# Reading the interface between a minibinder and a Mur ligase domain

The target is a Mur ligase middle domain-containing protein from Clostridium, and the sequence used may cover just one domain. The binding site consists of an exposed strand edge and the surrounding strands and loops.

Target sequence: MKNLTIISGIEEEKLKTYILEALDILEIHYKFLFLDELTEYSKLDYIILNSNKKLKFSNLKCNYCFINMDNNYKENLNIYGNIITYGFGNKNTVTLSSVEDNNLGFVYCLQRYLDLKEDYILEPQEIPIHFQYINDIHLYSLMVSVTIALIEGLKAEDIEKKLFKKVLFLS

Starting binder, 65 residues: MRRLAAFDSKDDFAEAVNESLRESGTSSFDDDDAPYYRLSLRRSEDGNSHIISAYIGDDVFVLTL

The two are predicted to dock like this:
């Protein structure tokens, strides 16, 4: 079971809902922690930093920190952990390509090696996803959730199968 | 002594961070003596800018927005 939290000053509830629903579809076992449940000694598996938000703590620890590069950050914060940049920029660790106008599919892109525990290495790869989405928050949630699934050991073809034609019914 | 690289482009920052993380190899983060990776968010001293800093080994990548 992997612990995760979300730091977002915008669309927090939607982002949380979409990430957790995607992880459920992908059959990833997780425990979501609210920020007020954290202490100065907490260490999470995943911190998803999506947008600026003021916190009670200025220092957090995790195995992996996702940072949304499309948003701005105004509050002071230090996060100790491996850094995964995501967003629509072409140079992020995680991005999407072939986002179609009809909202029926895209290509998930992992653009660097990720060193995992026990010396496993996750290789750069592209995964065609046939998942119906409605907005950018949906796409951000898939960038994060697919990456977590890969880190947790799912193969690209399993991810494709589990997400295939899952659609607007995620809410 | 840290090596500093400064950026004003999100894409250039992300590219530099990705290349540095690729080159740093296996990263242990489950112990107190693990190599440090730090993401630092702060305001500039004059308050007019927002700064994202990525610390990767001996390198610091600084994005000013």
């Amino acid at each position: 079971m992997k612990n995760l939290t979300i730091i977002s000053g915008i669309e927090e509830e939607k982002l949380k809902t979409y990430i957790l629903e995607a992880l459920d579809i992908l059959e990833i076992h997780y425990k979501f922690l609210f920020l007020d449940e954290l202490t100065e000694y907490s260490k999470l598996d995943y911190i998803i930093l999506n947008s600026n938000k003021k916190l009670k703590f200025s220092n957090l620890k995790c195995n992996y920190c996702f940072i949304n590069m499309d948003n701005n950050y105004k509050e002071n914060l230090n996060i100790y952990g491996n850094i995964i940049t995501y967003g629509f920029g072409n140079k992020n660790t995680v991005t999407l390509s072939s986002v179609e106008d009809n909202n029926l599919g895209f290509v998930y892109c992992l653009q660097r090696y990720l060193d995992l525990k026990e010396d496993y290495i996750l290789e750069p790869q592209e995964i065609p996803i046939h998942f119906q989405y409605i907005n950018d928050i949906h796409l951000y949630s898939l960038m994060v959730s697919v990456t977590i699934a890969l880190i947790e050991g799912l193969k690209a073809e399993d991810i494709e199968k589990k997400l295939f034609k899952k659609v607007l019914f995620l809410s | 002594m840290r090596r500093l690289a400064a950026f004003d482009s999100k894409d250039d920052f992300a590219e530099a961070v990705n290349e540095s993380l690729r080159e740093s190899g296996t990263s242990s983060f489950d112990d107190d003596d693990a190599p440090y990776y730090r993401l630092s968010l702060r305001r500039s001293e004059d308050g007019n800018s927002h700064i994202i800093s990525a610390y990767i080994g001996d390198d610091v990548f600084v994005l000013t927005l």

The binder's second strand pairs with target L77, I79 and G81, while its first helix lies across target M69, K91 and R112. All structures and binding changes here come from a computational model, and none is measured. Each step edits the current lead, the best design so far, and is compared with it.

## 1. L41→I

Q: Is the L41→I variant predicted to be a stronger binder?

A: No, weaker. In the binder's second strand, leucine touches target L49, Y73 and L77. Isoleucine keeps the backbone pairing with L77, but its packing shrinks to Y73. Branching next to the backbone probably costs it the reach this spot needs.

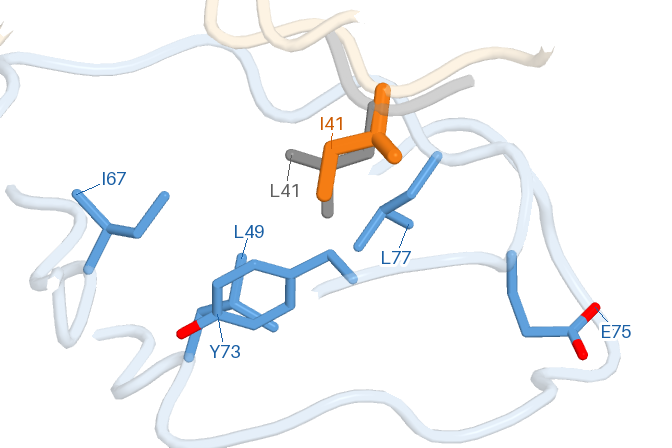
Binder L41→I near target L49, Y73 and L77, with the old side chain gray, the new one orange and target residues blue. In every panel, a dashed line is a polar contact in that particular model; the text counts only contacts that most of the models share.

## 2. S27→M/L41→M

Q: How is S27→M/L41→M expected to fare against the current lead?

A: About equally, so the lead stands. Flexible methionine at binder position 41 preserves leucine's contacts with target L49, Y73 and L77, which supports the idea that reach matters. In the binder's loop, S27 only grazes the target, and M27 finds no lasting partner.

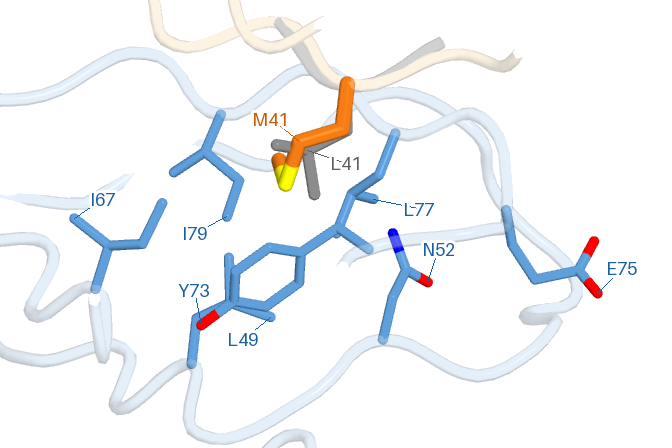
Binder L41→M among target L49, Y73 and L77.

## 3. R22→E/R42→E

Q: What is the predicted verdict on R22→E/R42→E: tighter, looser or the same?

A: Tighter, and this becomes the current lead. On the binder's helix, R22 skims target R112, whereas E22 rests against target Y113. Strand position 42 stays at the fringe of target N76, and binder R38 gains a hydrogen bond to target N78. Removing positive charge near the target's arginine may help, but the two edits share the result.

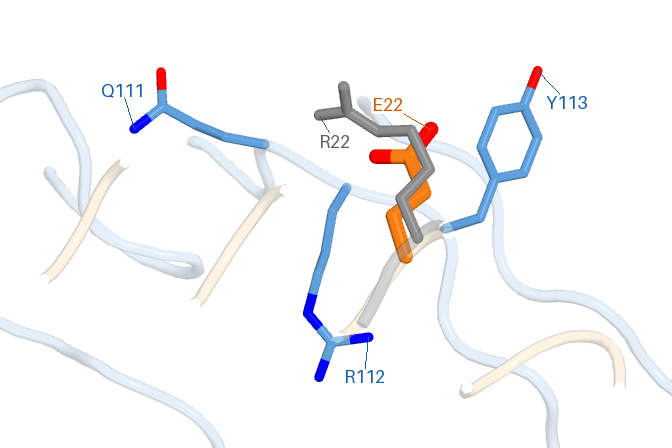
Binder R22→E beside target Q111, R112 and Y113.

## 4. N18→Q/L63→Y

Q: What does N18→Q/L63→Y do to the modelled interaction?

A: It loosens it greatly. The binder's helical N18 hydrogen-bonds to target T93 and lies against T93 and R112. The longer glutamine bonds to the backbone of T93 and Q111 instead, and its packing shifts toward Q111. In the binder's fourth strand, L63 brushes target M69, while tyrosine makes no steady contact. Asparagine's length may suit its site better, though either edit could be responsible.

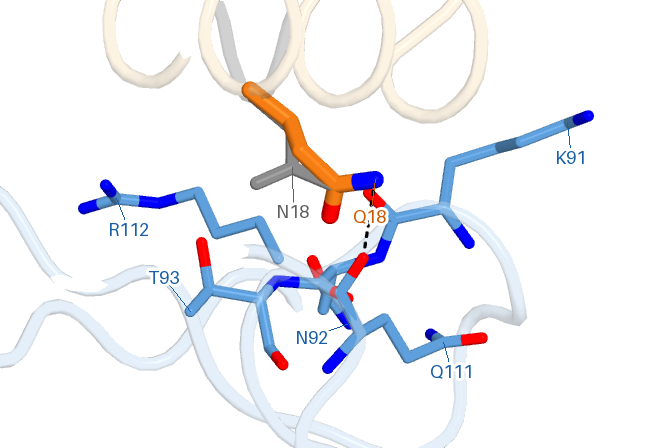
Binder N18→Q near target T93, Q111 and R112.

## 5. F13→L

Q: Does F13→L make a stronger binder in the prediction?

A: No, a much weaker one. F13, on the binder's helix, rests against target M69, which leucine hardly reaches. Binder I52 also loses target I67 and Y73. Aromatic rings pair well with methionine, and this one may also brace the neighbouring hydrophobic contacts.

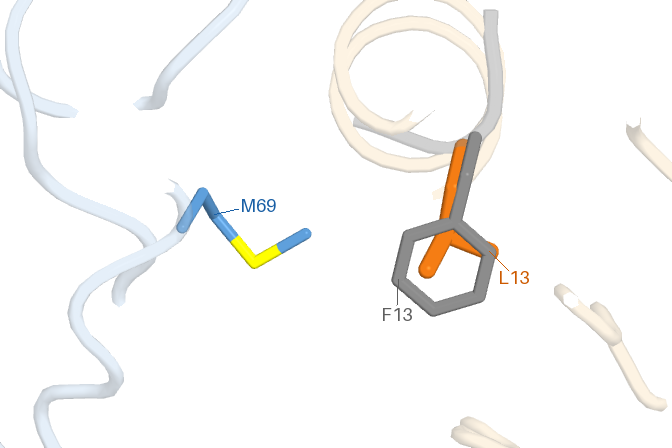
Binder F13→L next to target M69.

## 6. L39→M/E42→W

Q: How does L39→M/E42→W fare in the model?

A: Far worse. At binder strand position 39, methionine keeps leucine's contact with target I67 and its pairing with I79, and adds I83. W42 remains peripheral, near target E75 and N76, while binder R38 loses its hold on target N78. That loss may matter, but the cause cannot be assigned to one edit.

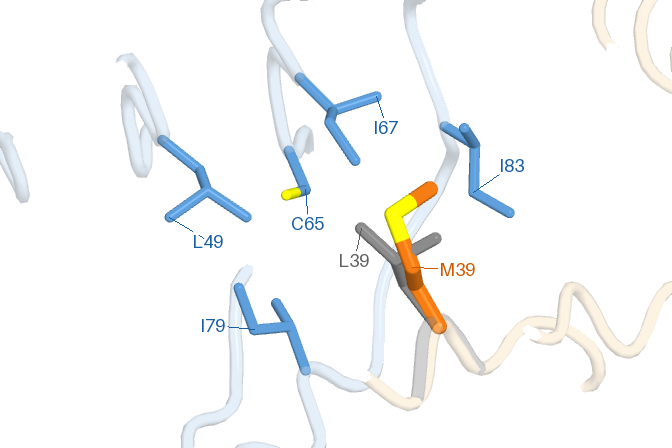
Binder L39→M among target I67, I79 and I83.

## 7. D11→E/E22→A

Q: Is binding with D11→E/E22→A computed to be tighter, looser or the same?

A: About the same, and neither edit is kept. Both lie on the binder's helix. Either acid at position 11 touches target K91, while alanine at 22 trades target Y113 for R112. Binder N18 gains a hydrogen bond to target T85. Unless the edits offset each other, position 22 does not need a negative charge.

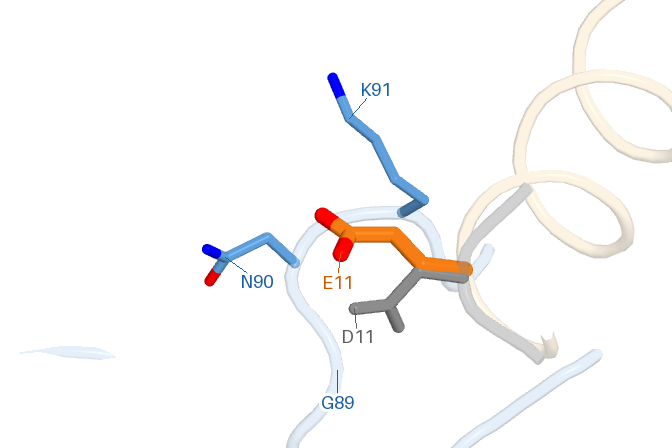
Binder D11→E beside target N90 and K91.

## 8. E22→R/R43→P

Q: What is E22→R/R43→P predicted to do to the interaction?

A: It loosens it. Arginine at binder position 22 gives up the packing against target Y113 and returns a positive charge to the vicinity of target R112. Proline, which has no backbone NH, removes the hydrogen bond from binder strand position 43 to target N76. Both changes are plausible costs.

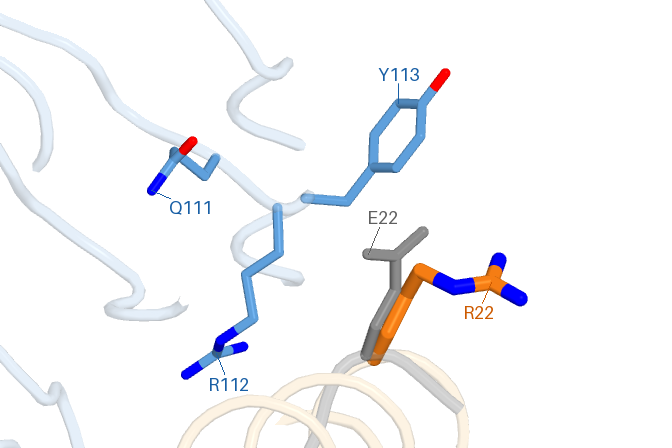
Binder E22→R near target R112 and Y113.

## 9. E15→D/L21→W

Q: Is the E15→D/L21→W variant expected to bind more strongly?

A: No, far more weakly. On the binder's helix, the shorter D15 still touches target K91 but loses the salt bridge. L21 sits against target I83 and R112, whereas tryptophan leaves I83 and spreads over Y64, N82, R112 and L114. The wider contact apparently cannot make up for the lost ion pair, a poorer fit, or both.

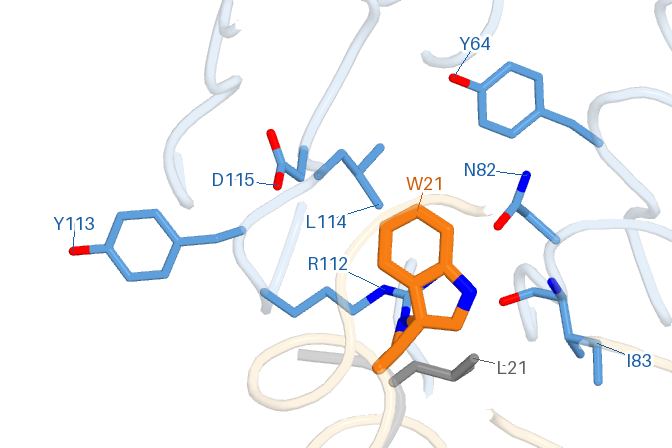
Binder L21→W among target Y64, N82, I83, R112 and L114.

## 10. A54→L

Q: How does A54→L compare with the current lead in predicted binding?

A: It fares much worse. In the binder's third strand, alanine only just reaches target I83, and leucine packs against it. Meanwhile, binder R43 loses its backbone hydrogen bond to target N76. Leucine's shape may disturb the strand pairing, though the contacts do not clearly explain so large a drop.

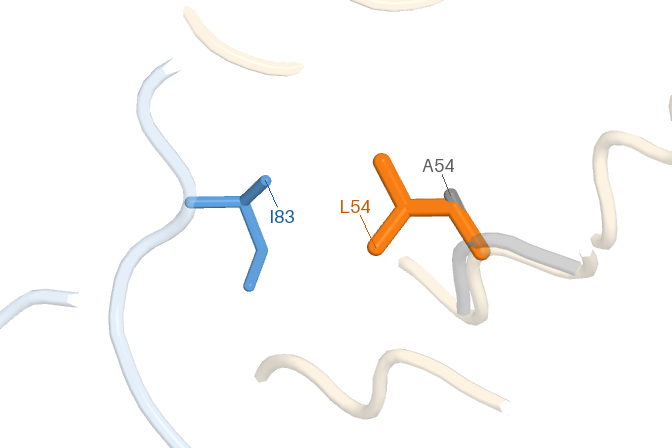
Binder A54→L facing target I83.

## 11. E22→Q

Q: What is the model's verdict on E22→Q: tighter, looser or the same?

A: Essentially the same, so glutamate stays. Neutral glutamine lies against target Y113 just as glutamate does. This single edit suggests that avoiding arginine at binder position 22 matters more than supplying an acid.

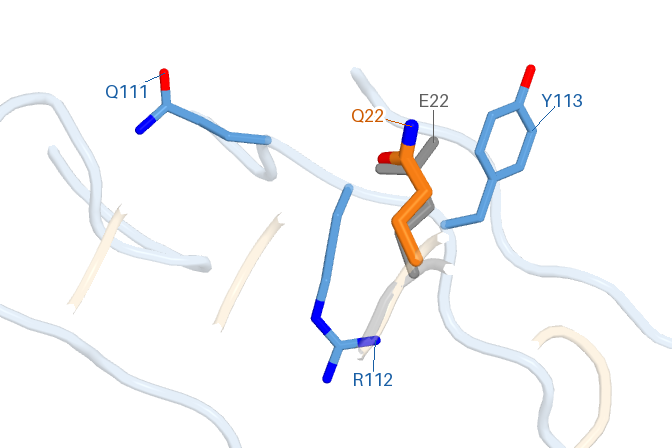
Binder E22→Q beside target R112 and Y113.

## 12. A14→I

Q: What effect is A14→I expected to have on the interaction?

A: It tightens it, and the variant becomes the current lead. Alanine on the binder's helix touches only target K91, while isoleucine also reaches M69 and N92. The larger hydrophobic side chain probably fills spare room between these target loops. The gain comes even though binder I52 loses target I67 and Y73.

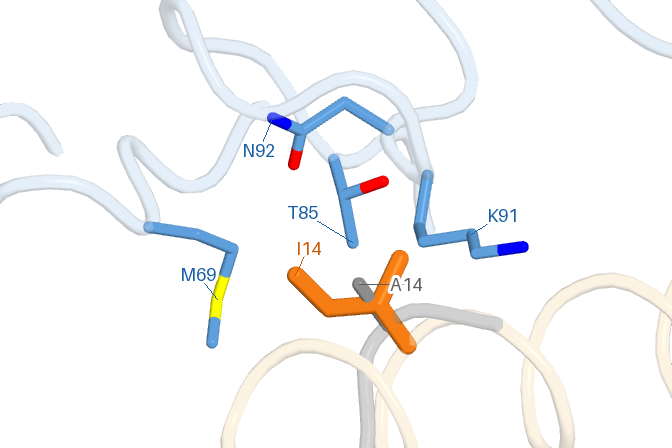
Binder A14→I among target M69, T85, K91 and N92.

## 13. S27→R/F29→N

Q: Is S27→R/F29→N a stronger binder by prediction?

A: Yes, stronger, and both loop edits are carried forward. Binder position 27 has no steady target contact before or after. F29 lies against target N63, Y64 and K117, whereas asparagine merely skirts Y80 and G81. Binder T26 gains hydrogen bonds to the backbone of target D115 and L116, and binder I14 reaches target T85. The benefit may come from the loop settling differently, with neither edit isolated as its cause.

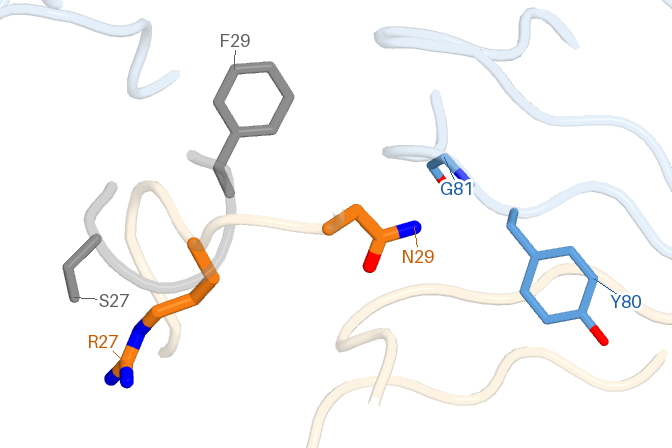
Binder S27→R/F29→N with target Y80 and G81, the old binder laid onto the new pose.

## 14. F13→V

Q: How does F13→V fare against the target in the model?

A: It fares worse. Valine at binder position 13 loses steady contact with target M69, and neighbouring I14 lets go of target T85 and N92. New contacts elsewhere on the helix do not compensate. As with leucine, a smaller aliphatic side chain seems a poor substitute for the ring.

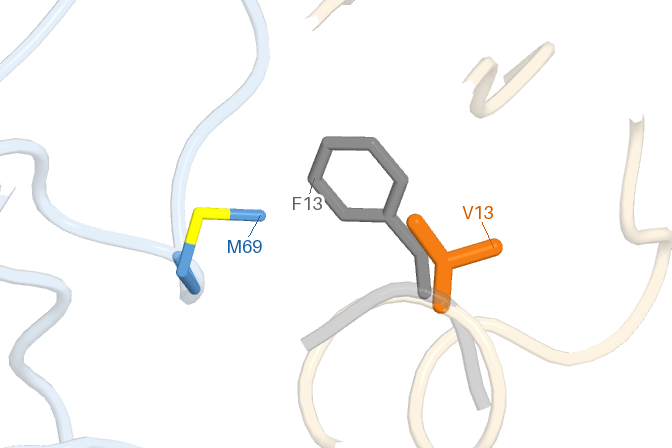
Binder F13→V near target M69.

## 15. L65→R

Q: Is the predicted binding of L65→R tighter, looser or the same?

A: About the same, and the lead is retained. The binder's last residue only brushes target N72, whether hydrophobic or charged, so its chemistry probably matters little. The backbone pairing of binder Y37 with target G81 drops out at no evident cost.

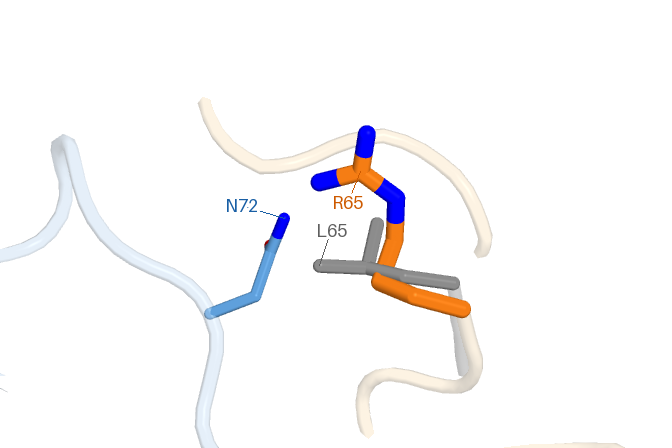
Binder L65→R near target N72.

## 16. S49→K

Q: What does S49→K do to the computed interaction?

A: Nothing notable; the interaction holds and the edit is not kept. Neither serine nor lysine in this binder loop makes lasting contact with the target, which likely explains the tolerance. Binder Y37 again loses its pairing with target G81.

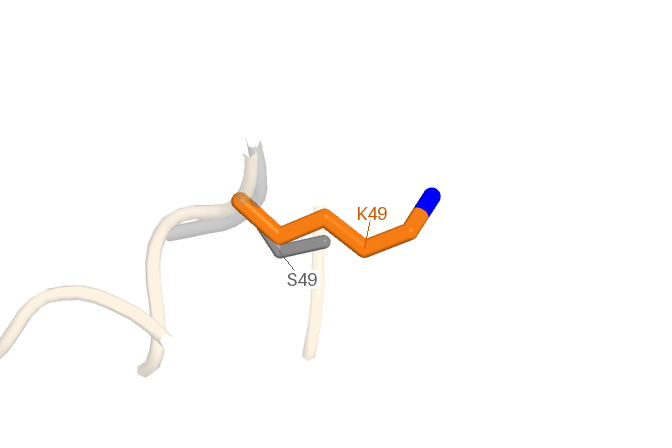
Binder S49→K, with no target residue close enough to be drawn.

## 17. H50→Q/L65→R

Q: Is H50→Q/L65→R modelled as a stronger binder?

A: No, it binds about as well, leaving the lead unchanged. H50, in the binder's third strand, leans on target K74. Glutamine instead touches target N72 and hydrogen-bonds to the backbone of Y73, while binder R65 has no steady partner. Binder K10 loses its bond to target N72, so the contacts may simply trade off.

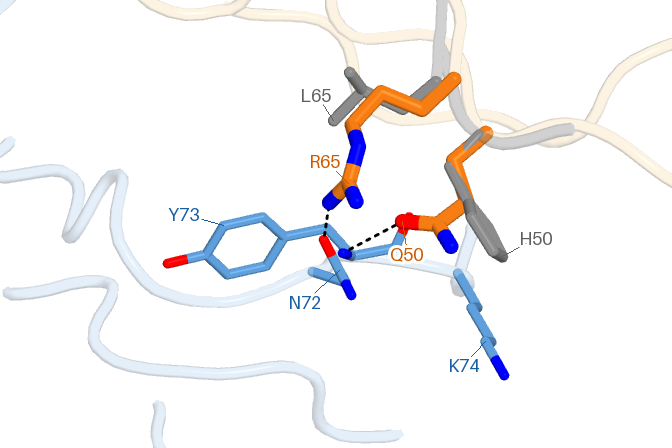
Binder H50→Q/L65→R near target N72, Y73 and K74.

## 18. R43→G/A54→E

Q: How is R43→G/A54→E predicted to fare beside the current lead?

A: About equally, so neither edit is adopted. Glycine at binder position 43 keeps the backbone bond to target N76 and adds one to K74, suggesting that this position works through its main chain. Binder E54 packs against target I83 without the large penalty seen for leucine. Size alone therefore seems not to explain that result, although glycine could be masking a cost.

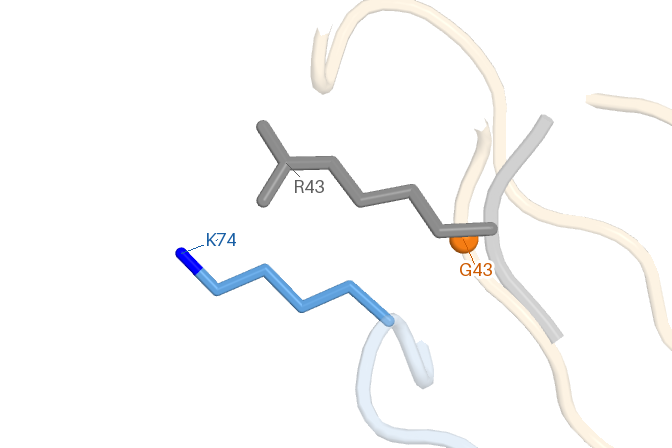
Binder R43→G beside target K74.

## 19. K10→L

Q: What is the computed verdict on K10→L: tighter, looser or the same?

A: Looser. The binder's helical K10 hydrogen-bonds to target N72 and the backbone of M69. Leucine touches M69 but can form neither bond. This target loop appears to favor a hydrogen-bond donor here over added hydrophobic surface.

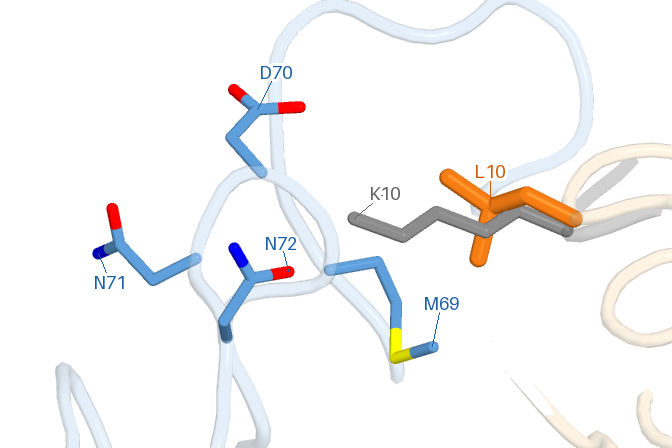
Binder K10→L beside target M69, D70, N71 and N72.

## The final design and what the target favors

The best design comes from step 13 and carries A14→I/R22→E/S27→R/F29→N/R42→E. It is predicted to bind far better than the start, with a confidently modelled interface.

Final binder: MRRLAAFDSKDDFIEAVNESLEESGTRSNDDDDAPYYRLSLERSEDGNSHIISAYIGDDVFVLTL

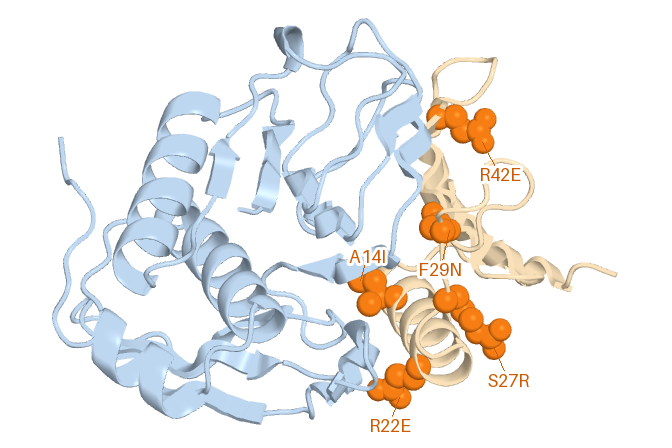
The final complex, with the target pale blue, the binder pale orange and the side chains that differ from the start as orange spheres.

The predictions favor a binder strand that pairs with target L77 and I79 and keeps a backbone bond to N76. Binder position 41 suits leucine or methionine, which reach farther than isoleucine. Binder L39 covers target I67 and I83, with R38 and S40 bonding to target N78.

On the binder's helix, the predictions favor a donor such as lysine at 10, an aromatic ring at 13 and a larger hydrophobic residue such as isoleucine at 14, all around target M69. Binder E15 pairs with target K91, N18 bonds to target T93 and L21 covers target I83, although the evidence for these comes from paired edits. Position 22 accepts glutamate or glutamine against target Y113. In the following loop, the favored arrangement lets binder T26 bond to the backbone of target D115 and L116, while binder positions 49 and 65 appear tolerant.

The predictions argue against smaller aliphatic residues at binder position 13, leucine at 10 or 54, and isoleucine at 41. Less certainly, they disfavor arginine at 22, proline at 43 and tryptophan at 21 or 42. Added contact alone is a poor guide, since several variants that touch more of the target at an edited position are predicted to bind less well.